Target, a bacterial Peptidase A2 domain-containing protein: MKISVPFKKLGPDDIQRPWLPVTIINPHAGKKIKILGLIDTGADECALPSYYASILGHSLKSGFKKVINTGNGRTIAYSHTVKIIVGNFVIQKTLIDFMPKLSVPLLGMKSFLANFVLTIDYRRQILTLRK
Starting binder, a nanobody: QVQLQESGGGLVQAGGSLRLSCAASGTTVRNKTMGWYRQAPGKEREFVAAITIPNENLYADSVKGRFTISRDNAKNTVYLQMNSLKPEDTAVYYCAVQILLRGSYLGIDYWGQGTQVTVSS

Predicted starting complex, target first:
């Protein structure tokens, strides 16, 4: 399976970046949302701003609480089980972090990117995921 | 210094409408995560609505279809239009802005002082 998307600019003051549309599903409540996640090979886990937990029907603080070191400081995350869909590929029952201080969805290594061969072509401004 | 001032709260009959405003100073509202939260007596503060950096409008299920968040960059103000109000919407409503740390997608939250909304039966 192969998915290619062009880079996107998410506002007049932003630059072109490798944003990827994915669907996040709470497997217990059945609630879902389609998001744009930033490809982030520097992130151990996928992480979402914490207000997405409310939308998905997760009680934020009932997740597994942890402290995350982010290079420039420590912050709090709450882990919850989700299903992730990209194109026709499904990642079942994976933990992702919901973070009160995070401003954008991040697609990290363990819960997402490690499933694929990732190509980032900065000259053509295209990201490609291949299984 | 970042300051947020909410206004537009008050007493309204069930089924009525209110428009909350959040005027910002010390920062712009453009290209920032802006949110509305509420807290009823004896309850934890809960998420109501947000405008995200990807510029999505997000709503809690309890308000979806009734509330609308928007921003006016020229007035440096964020709004929450609240229609079809119910007694369970009674709460103090807080505006929040998230300011990114340099070189990071993590931010510092700044909160307003809150504005009371009371919906009578």
């Amino acid at each position: 399976m192969k998915i290619s998307v062009p880079f996107k600019k998410l506002g007049p003051d932003d630059i072109q970046r490798p944003w990827l549309p994915v669907t996040i599903i709470n497997p217990h409540a059945g609630k879902k949302i389609k998001i744009l996640g930033l490809i982030d090979t520097g992130a151990d886990e996928c992480a979402l701003p914490s207000y997405y937990a409310s939308i998905l029907g997760h009680s934020l603080k009932s997740g597994f609480k942890k402290v995350i070191n982010t290079g420039n400081g420590r912050t709090i995350a709450y882990s919850h089980t989700v299903k992730i869909i990209v194109g026709n590929f499904v990642i079942q029952k994976t933990l992702i972090d919901f973070m009160p201080k995070l401003s954008v969805p991040l697609l990290g290594m363990k819960s997402f990117l490690a499933n694929f061969v990732l190509t980032i072509d900065y000259r053509r401004q295209i990201l490609t995921l291949r299984k | 210094q970042v300051q947020l001032q909410e206004s537009g709260g008050g007493l309204v009959q069930a089924g009525g409408s209110l428009r909350l405003s959040c005027a910002a100073s010390g920062t712009t509202v453009r290209n920032k995560t802006m949110g509305w939260y509420r807290q009823a007596p004896g309850k934890e503060r809960e998420f109501v609505a947000a405008i995200t950096i990807p510029n999505e409008n997000l709503y809690a299920d309890s308000v979806k279809g009734r509330f609308t968040i928007s921003r006016d960059n020229a007035k440096n103000t964020v709004y929450l239009q609240m229609n079809s109000l119910k007694p369970e919407d009674t709460a103090v409503y807080y505006c929040a802005v998230q300011i990114l740390l340099r070189g990071s997608y993590l931010g510092i939250d700044y909160w307003g002082q809150g504005t009371q909304v009371t919906v009578s039966s």

Numbering runs sequentially along each chain. Structures and binding effects here are all computed, not measured, so experiments might show something different.

The modelled site on the target has three parts: the helix residues Y51, Y52, S54 and I55; a strand surface including K31, K34, L36 and L38; and a loop running from P100 to L106. In the starting binder, F47, T33, T52 and L58 gather around target Y51, and D61 forms a salt bridge with target K31. The third binding loop, CDR3, lies along the target's 100-106 loop. There, binder Y105 and G107 pair backbone to backbone with target S103 and K101.

Q: Which direction does binding move with Y105T + L106S, two neighbouring edits in CDR3?

A: Downward, and by a large predicted margin, so the starting design remains the current lead. Before the edits, Y105 hydrogen-bonds to target R17 and rests against L38 and V104, while L106 sits among T70, T75, K101 and L102. In the mutant, neither new residue gets a reliable placement. Threonine and serine are smaller and offer less greasy surface, which may be the problem, but the pair can't be separated.

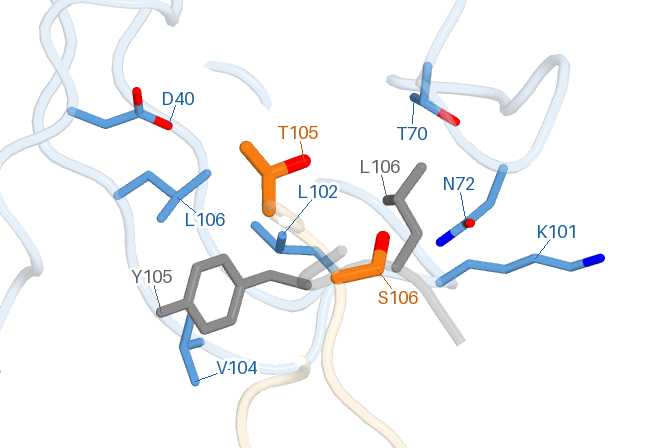
Close-up of Y105T + L106S, with the old side chains in gray, the new ones in orange and target residues, including T70, K101, L102 and V104, in blue. Throughout, dashed lines are the polar contacts of just the one model drawn; the text goes by what most predictions agree on, which may be fewer bonds.

Q: Predict the consequence of D109Y, near the end of CDR3, for target engagement.

A: Probably stronger engagement; the predicted gain is plain, and this mutant becomes the current lead. The contacts don't account for it well. D109 only grazes target P100 and K101, and Y109 only grazes Y51 and P100. Elsewhere, binder E56 loses its hydrogen bond to target Y52, and Q98 loses one to the backbone of P100. Perhaps an aromatic ring simply suits the edge of this site better than a charged side chain does.

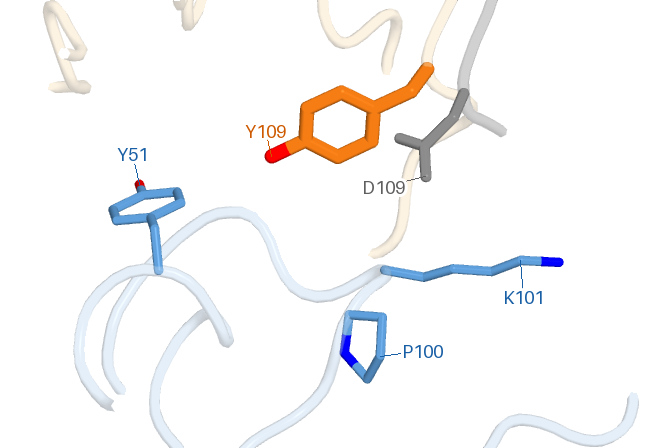
Close-up of D109Y beside target residues Y51, P100 and K101.

Q: Would you keep the P54I + G107W variant, with one edit in CDR2 and one in CDR3, or drop it?

A: Drop it; predicted binding suffers badly, and the current lead stands. In the lead, P54 rests against target L10, and G107 pairs with K101 through its backbone. In the mutant, the model can't place either new residue with confidence. Tryptophan is far bulkier than glycine, so crowding where the two backbones meet is a reasonable suspicion. Still, the edits arrive together, and nothing shows which one does the harm.

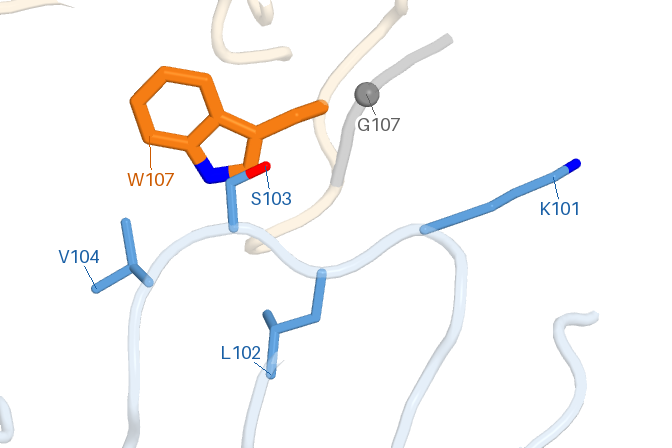
Close-up of G107W with target residues K101, L102, S103 and V104.

Q: Does P54E + N55R, a pair of edits at the tip of CDR2, undermine what the running best already does well against the target?

A: No, it builds on it: the predicted improvement is plain, and the mutant becomes the current lead. P54 touches only target L10, whereas E54 rests against both L10 and L36. N55 has no steady partner on the target, while the side chain of R55 hydrogen-bonds to the backbone of L10. The likely benefit is reach, since both new side chains are longer than the asparagine and proline they replace. How much each edit contributes is unknown.

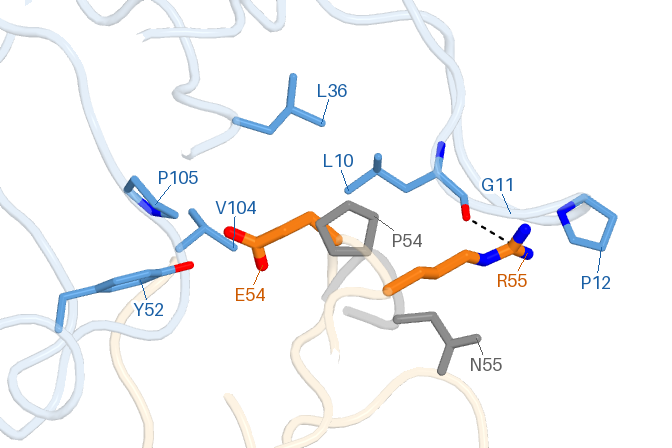
Close-up of P54E + N55R with target residues including L10, L36, Y52 and P105.

Q: Which direction does binding move with I108E, late in CDR3?

A: Upward, plainly, according to the model, and E108 is carried forward in the new current lead. I108 has no lasting contact with the target. E108 lies against target K101 and forms a salt bridge with it. Opposite charges attract, so this is a natural explanation, and the edit is tested alone. Binder E54 also picks up a hydrogen bond to target Y52, which may help too.

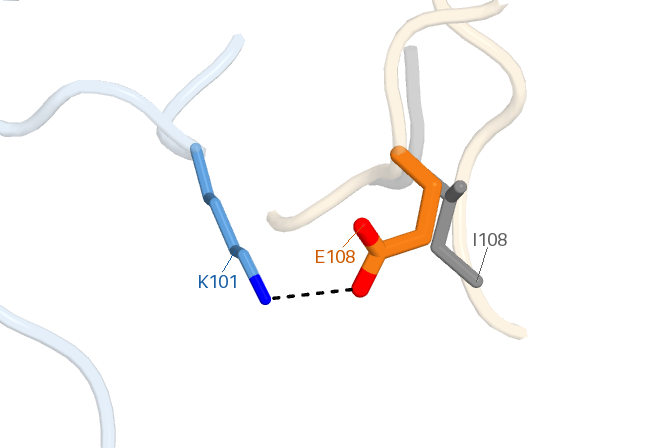
Close-up of I108E beside target residue K101.

Q: Predict the consequence of T33V + Q98L, one edit in CDR1 and one in CDR3, for target engagement.

A: Probably stronger engagement, again by a plain margin, and this mutant takes over as the current lead. T33 merely brushes target Y51 and S103; V33 settles firmly against both. Q98 gives up a hydrogen bond to the backbone of K101, but L98 still lies against K101 and S103. The inference is that greasier side chains suit this patch, though the two edits can't be credited separately. CDR2 shifts as well: E54 now touches target P105 instead of L10, and R55 bonds to the backbone of K34 instead of L10 and leans on Y52.

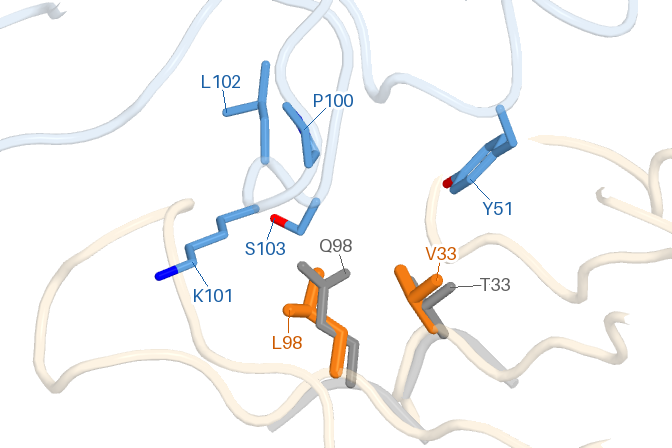
Close-up of T33V + Q98L with target residues Y51, P100, K101, L102 and S103.

Q: Would you keep the E54P + E108I variant, with edits in CDR2 and CDR3, or drop it?

A: Drop it; binding is predicted to suffer heavily, and the current lead stays. P54 does gain neighbours, touching target L10, W19 and L36, but the hydrogen bond from E54 to Y52 is gone. I108 has no steady contact, so the salt bridge to K101 disappears too. Losing that charge pairing fits the earlier gain from I108E, but the double edit doesn't show which change costs more.

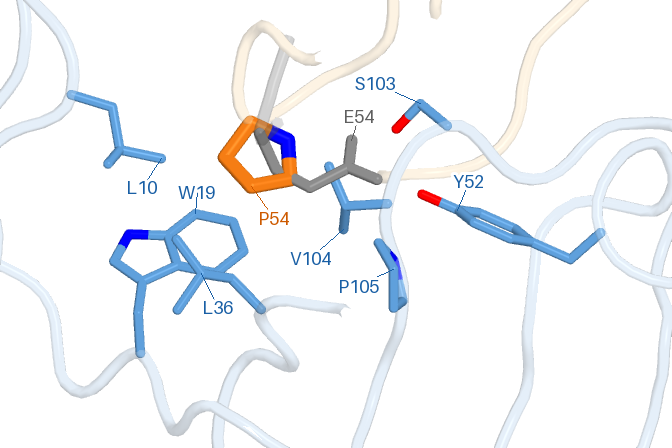
Close-up of E54P with target residues including L10, W19, L36, Y52 and P105.

Q: Does Y105H + L106F, in the middle of CDR3, undermine what the running best already does well against the target?

A: No, it keeps pace: the model sees about equal binding, and the current lead is retained. H105 loses the hydrogen bond to target R17 and the contact with L38, but keeps its backbone bonds to S103 and its contact with V104. F106 stays beside T70, T75 and L102 and adds M99. The larger greasy ring at 106 may offset what is lost at 105, though the pair can't confirm that.

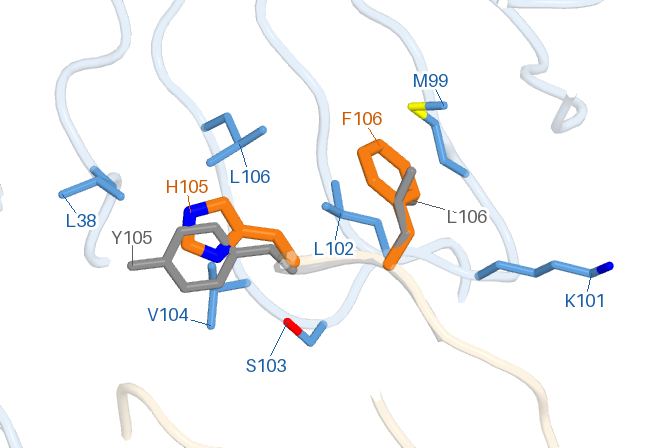
Close-up of Y105H + L106F with target residues including L38, M99, L102, S103 and V104.

Q: Which direction does binding move with Y109P, at the CDR3 position already changed from aspartate?

A: Downward, by a large predicted margin, so Y109 stays in the current lead. The direct contacts change little: Y109 grazes target Y51 and P100, and P109 grazes only P100. Further away, F47 loses S54, and E54 loses both its hydrogen bond to Y52 and its contact with P105. Proline is rigid and has no aromatic ring, so it may disturb the loop, but the contacts alone don't explain so large a drop.

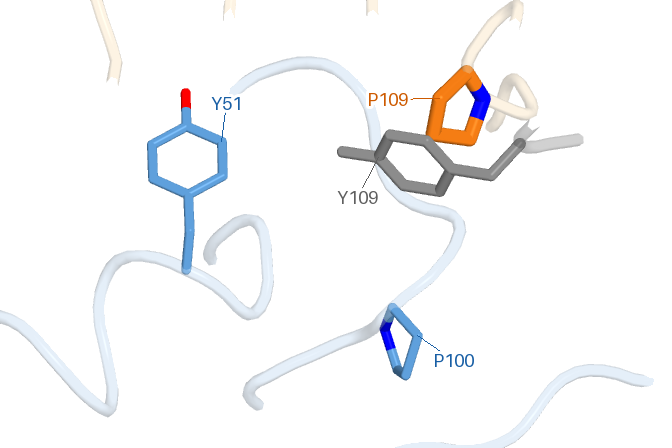
Close-up of Y109P beside target residues Y51 and P100.

Q: Predict the consequence of L100Q, in the first half of CDR3, for target engagement.

A: Probably no change in engagement, so the current lead stays as it is. L100 rests against target S103. Q100 does the same and adds a hydrogen bond to it. The polar gain may be cancelled by the loss of greasy surface; either way, the model treats the two side chains as roughly equivalent here.

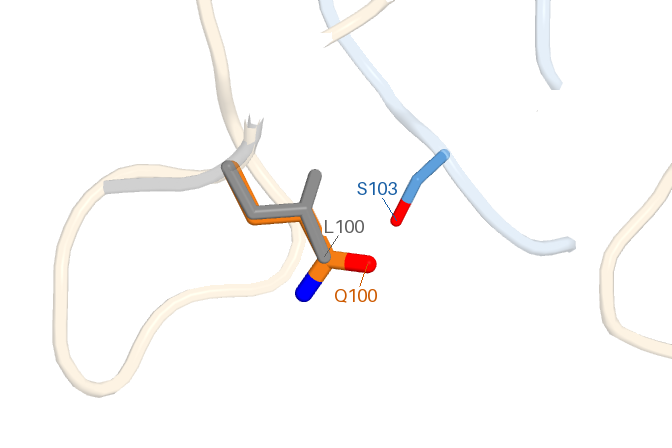
Close-up of L100Q beside target residue S103.

Q: Would you keep the L106Q variant, a single edit in CDR3, or drop it?

A: Either way; predicted binding doesn't really shift, and the current lead keeps its leucine. L106 touches target T70, T75 and L102, while Q106 holds on to L102 alone. Binder S104 gains a hydrogen bond to target N72, which may make up some of the difference. Glutamine is similar in size to leucine and uncharged, so the position seems to tolerate some polarity.

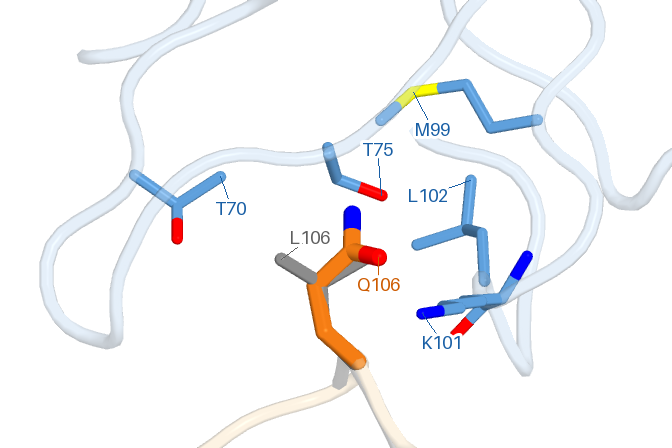
Close-up of L106Q with target residues T70, T75, M99, K101 and L102.

Q: Does Y105I + E108Y, another pair in CDR3, undermine what the running best already does well against the target?

A: Yes, it undermines it, and the predicted loss is large; the current lead stands. I105 keeps the backbone bonds to target S103 but loses the hydrogen bond to R17 and the contact with L38. Y108 still touches K101 but, being uncharged, can't form the salt bridge. Since Y105H + L106F also gives up the R17 bond without a predicted penalty, that bond alone is a doubtful culprit. The lost charge at 108 is a likelier contributor, though not an isolated one.

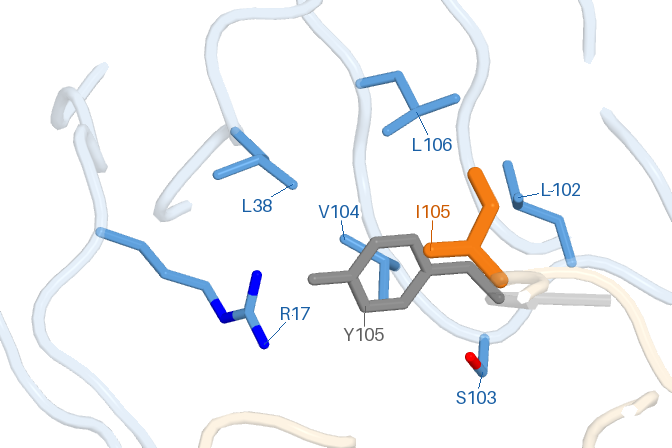
Close-up of Y105I with target residues R17, L38, L102, S103, V104 and L106.

Q: Which direction does binding move with Y59V, at the end of CDR2?

A: Downward, plainly, in the model's estimate, so the current lead keeps Y59. Both the tyrosine and the valine only graze target I55, so direct contact says little. The visible changes are nearby: E54 loses its hydrogen bond to Y52 and its touch on P105, and R55 loses its bond to the backbone of K34. Y59 may therefore matter mostly by supporting its CDR2 neighbours.

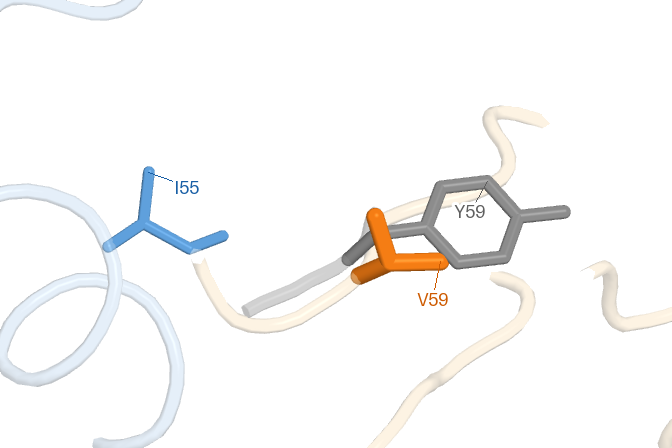
Close-up of Y59V beside target residue I55.

Q: Predict the consequence of L58K + L106R, one edit in CDR2 and one in CDR3, for target engagement.

A: Probably much weaker engagement, and the current lead is unchanged. L58 lies against target Y51 and Y52; K58 keeps Y52, gains I55 and loses Y51. R106 only skims M99, K101, L102 and L106, where leucine sits snugly against T70, T75 and L102. V33 also loses Y51, and R55 loses its contacts with K34 and Y52. A positive charge near target K101 is probably unwelcome, but the harm can't be assigned to either edit.

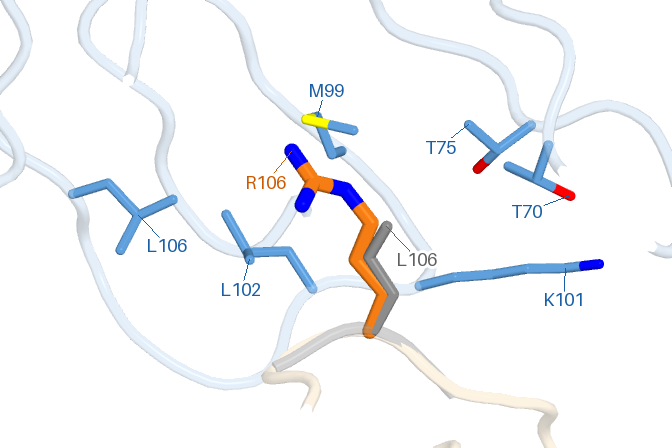
Close-up of L106R with target residues T70, T75, M99, K101, L102 and L106.

Q: Would you keep the T52Y + L98E variant, with edits in CDR2 and CDR3, or drop it?

A: Drop it; binding is predicted to suffer severely, and the current lead holds. T52 rests against target Y51, and L98 against K101 and S103. Neither replacement is placed with any confidence, so there are no new contacts to interpret. The much larger tyrosine may crowd its spot, but the glutamate could be equally to blame.

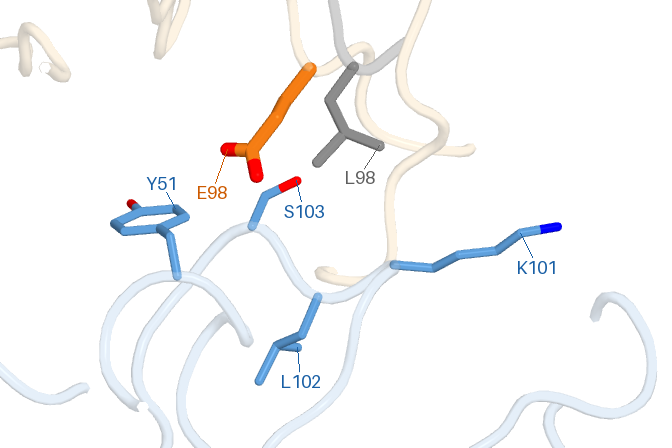
Close-up of L98E with target residues Y51, K101, L102 and S103.

Q: Which design is the overall best?

A: It is the mutant that took the lead with T33V + Q98L, which also carries D109Y, P54E, N55R and I108E. Its binding is predicted to be far better than the starting design's, and its modelled interface is confident.

Final binder: QVQLQESGGGLVQAGGSLRLSCAASGTTVRNKVMGWYRQAPGKEREFVAAITIERENLYADSVKGRFTISRDNAKNTVYLQMNSLKPEDTAVYYCAVLILLRGSYLGEYYWGQGTQVTVSS

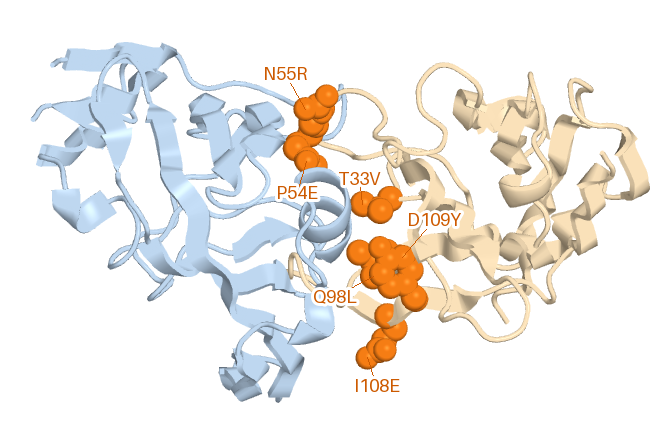
The whole final complex, with the target in pale blue, the binder in pale orange and the side chains that differ from the start as orange spheres.

Q: What does this target want from a binder?

A: The predictions favor a compact, greasy cluster around target Y51, built from V33, F47, T52 and L58, with L98 beside K101 and S103. At CDR2, they favor long polar side chains, E54 and R55, that reach Y52 and the backbone of K34, with Y59 kept behind them. At 108, they favor a negative charge facing K101, the best isolated lesson here. At 109, tyrosine is preferred to both aspartate and proline, for reasons the contacts leave open.

Some positions look forgiving: 100 accepts leucine or glutamine, and 106 accepts leucine or glutamine, with phenylalanine also tolerated alongside Y105H. At 105, tyrosine is the safe choice; histidine holds up in its pair, while threonine and isoleucine appear only in pairs that fail.

What the predictions advise against is proline at 109 and valine at 59. With less certainty, because other edits came along, they also disfavor tryptophan at 107, arginine at 106, lysine at 58, glutamate at 98 and tyrosine at 52.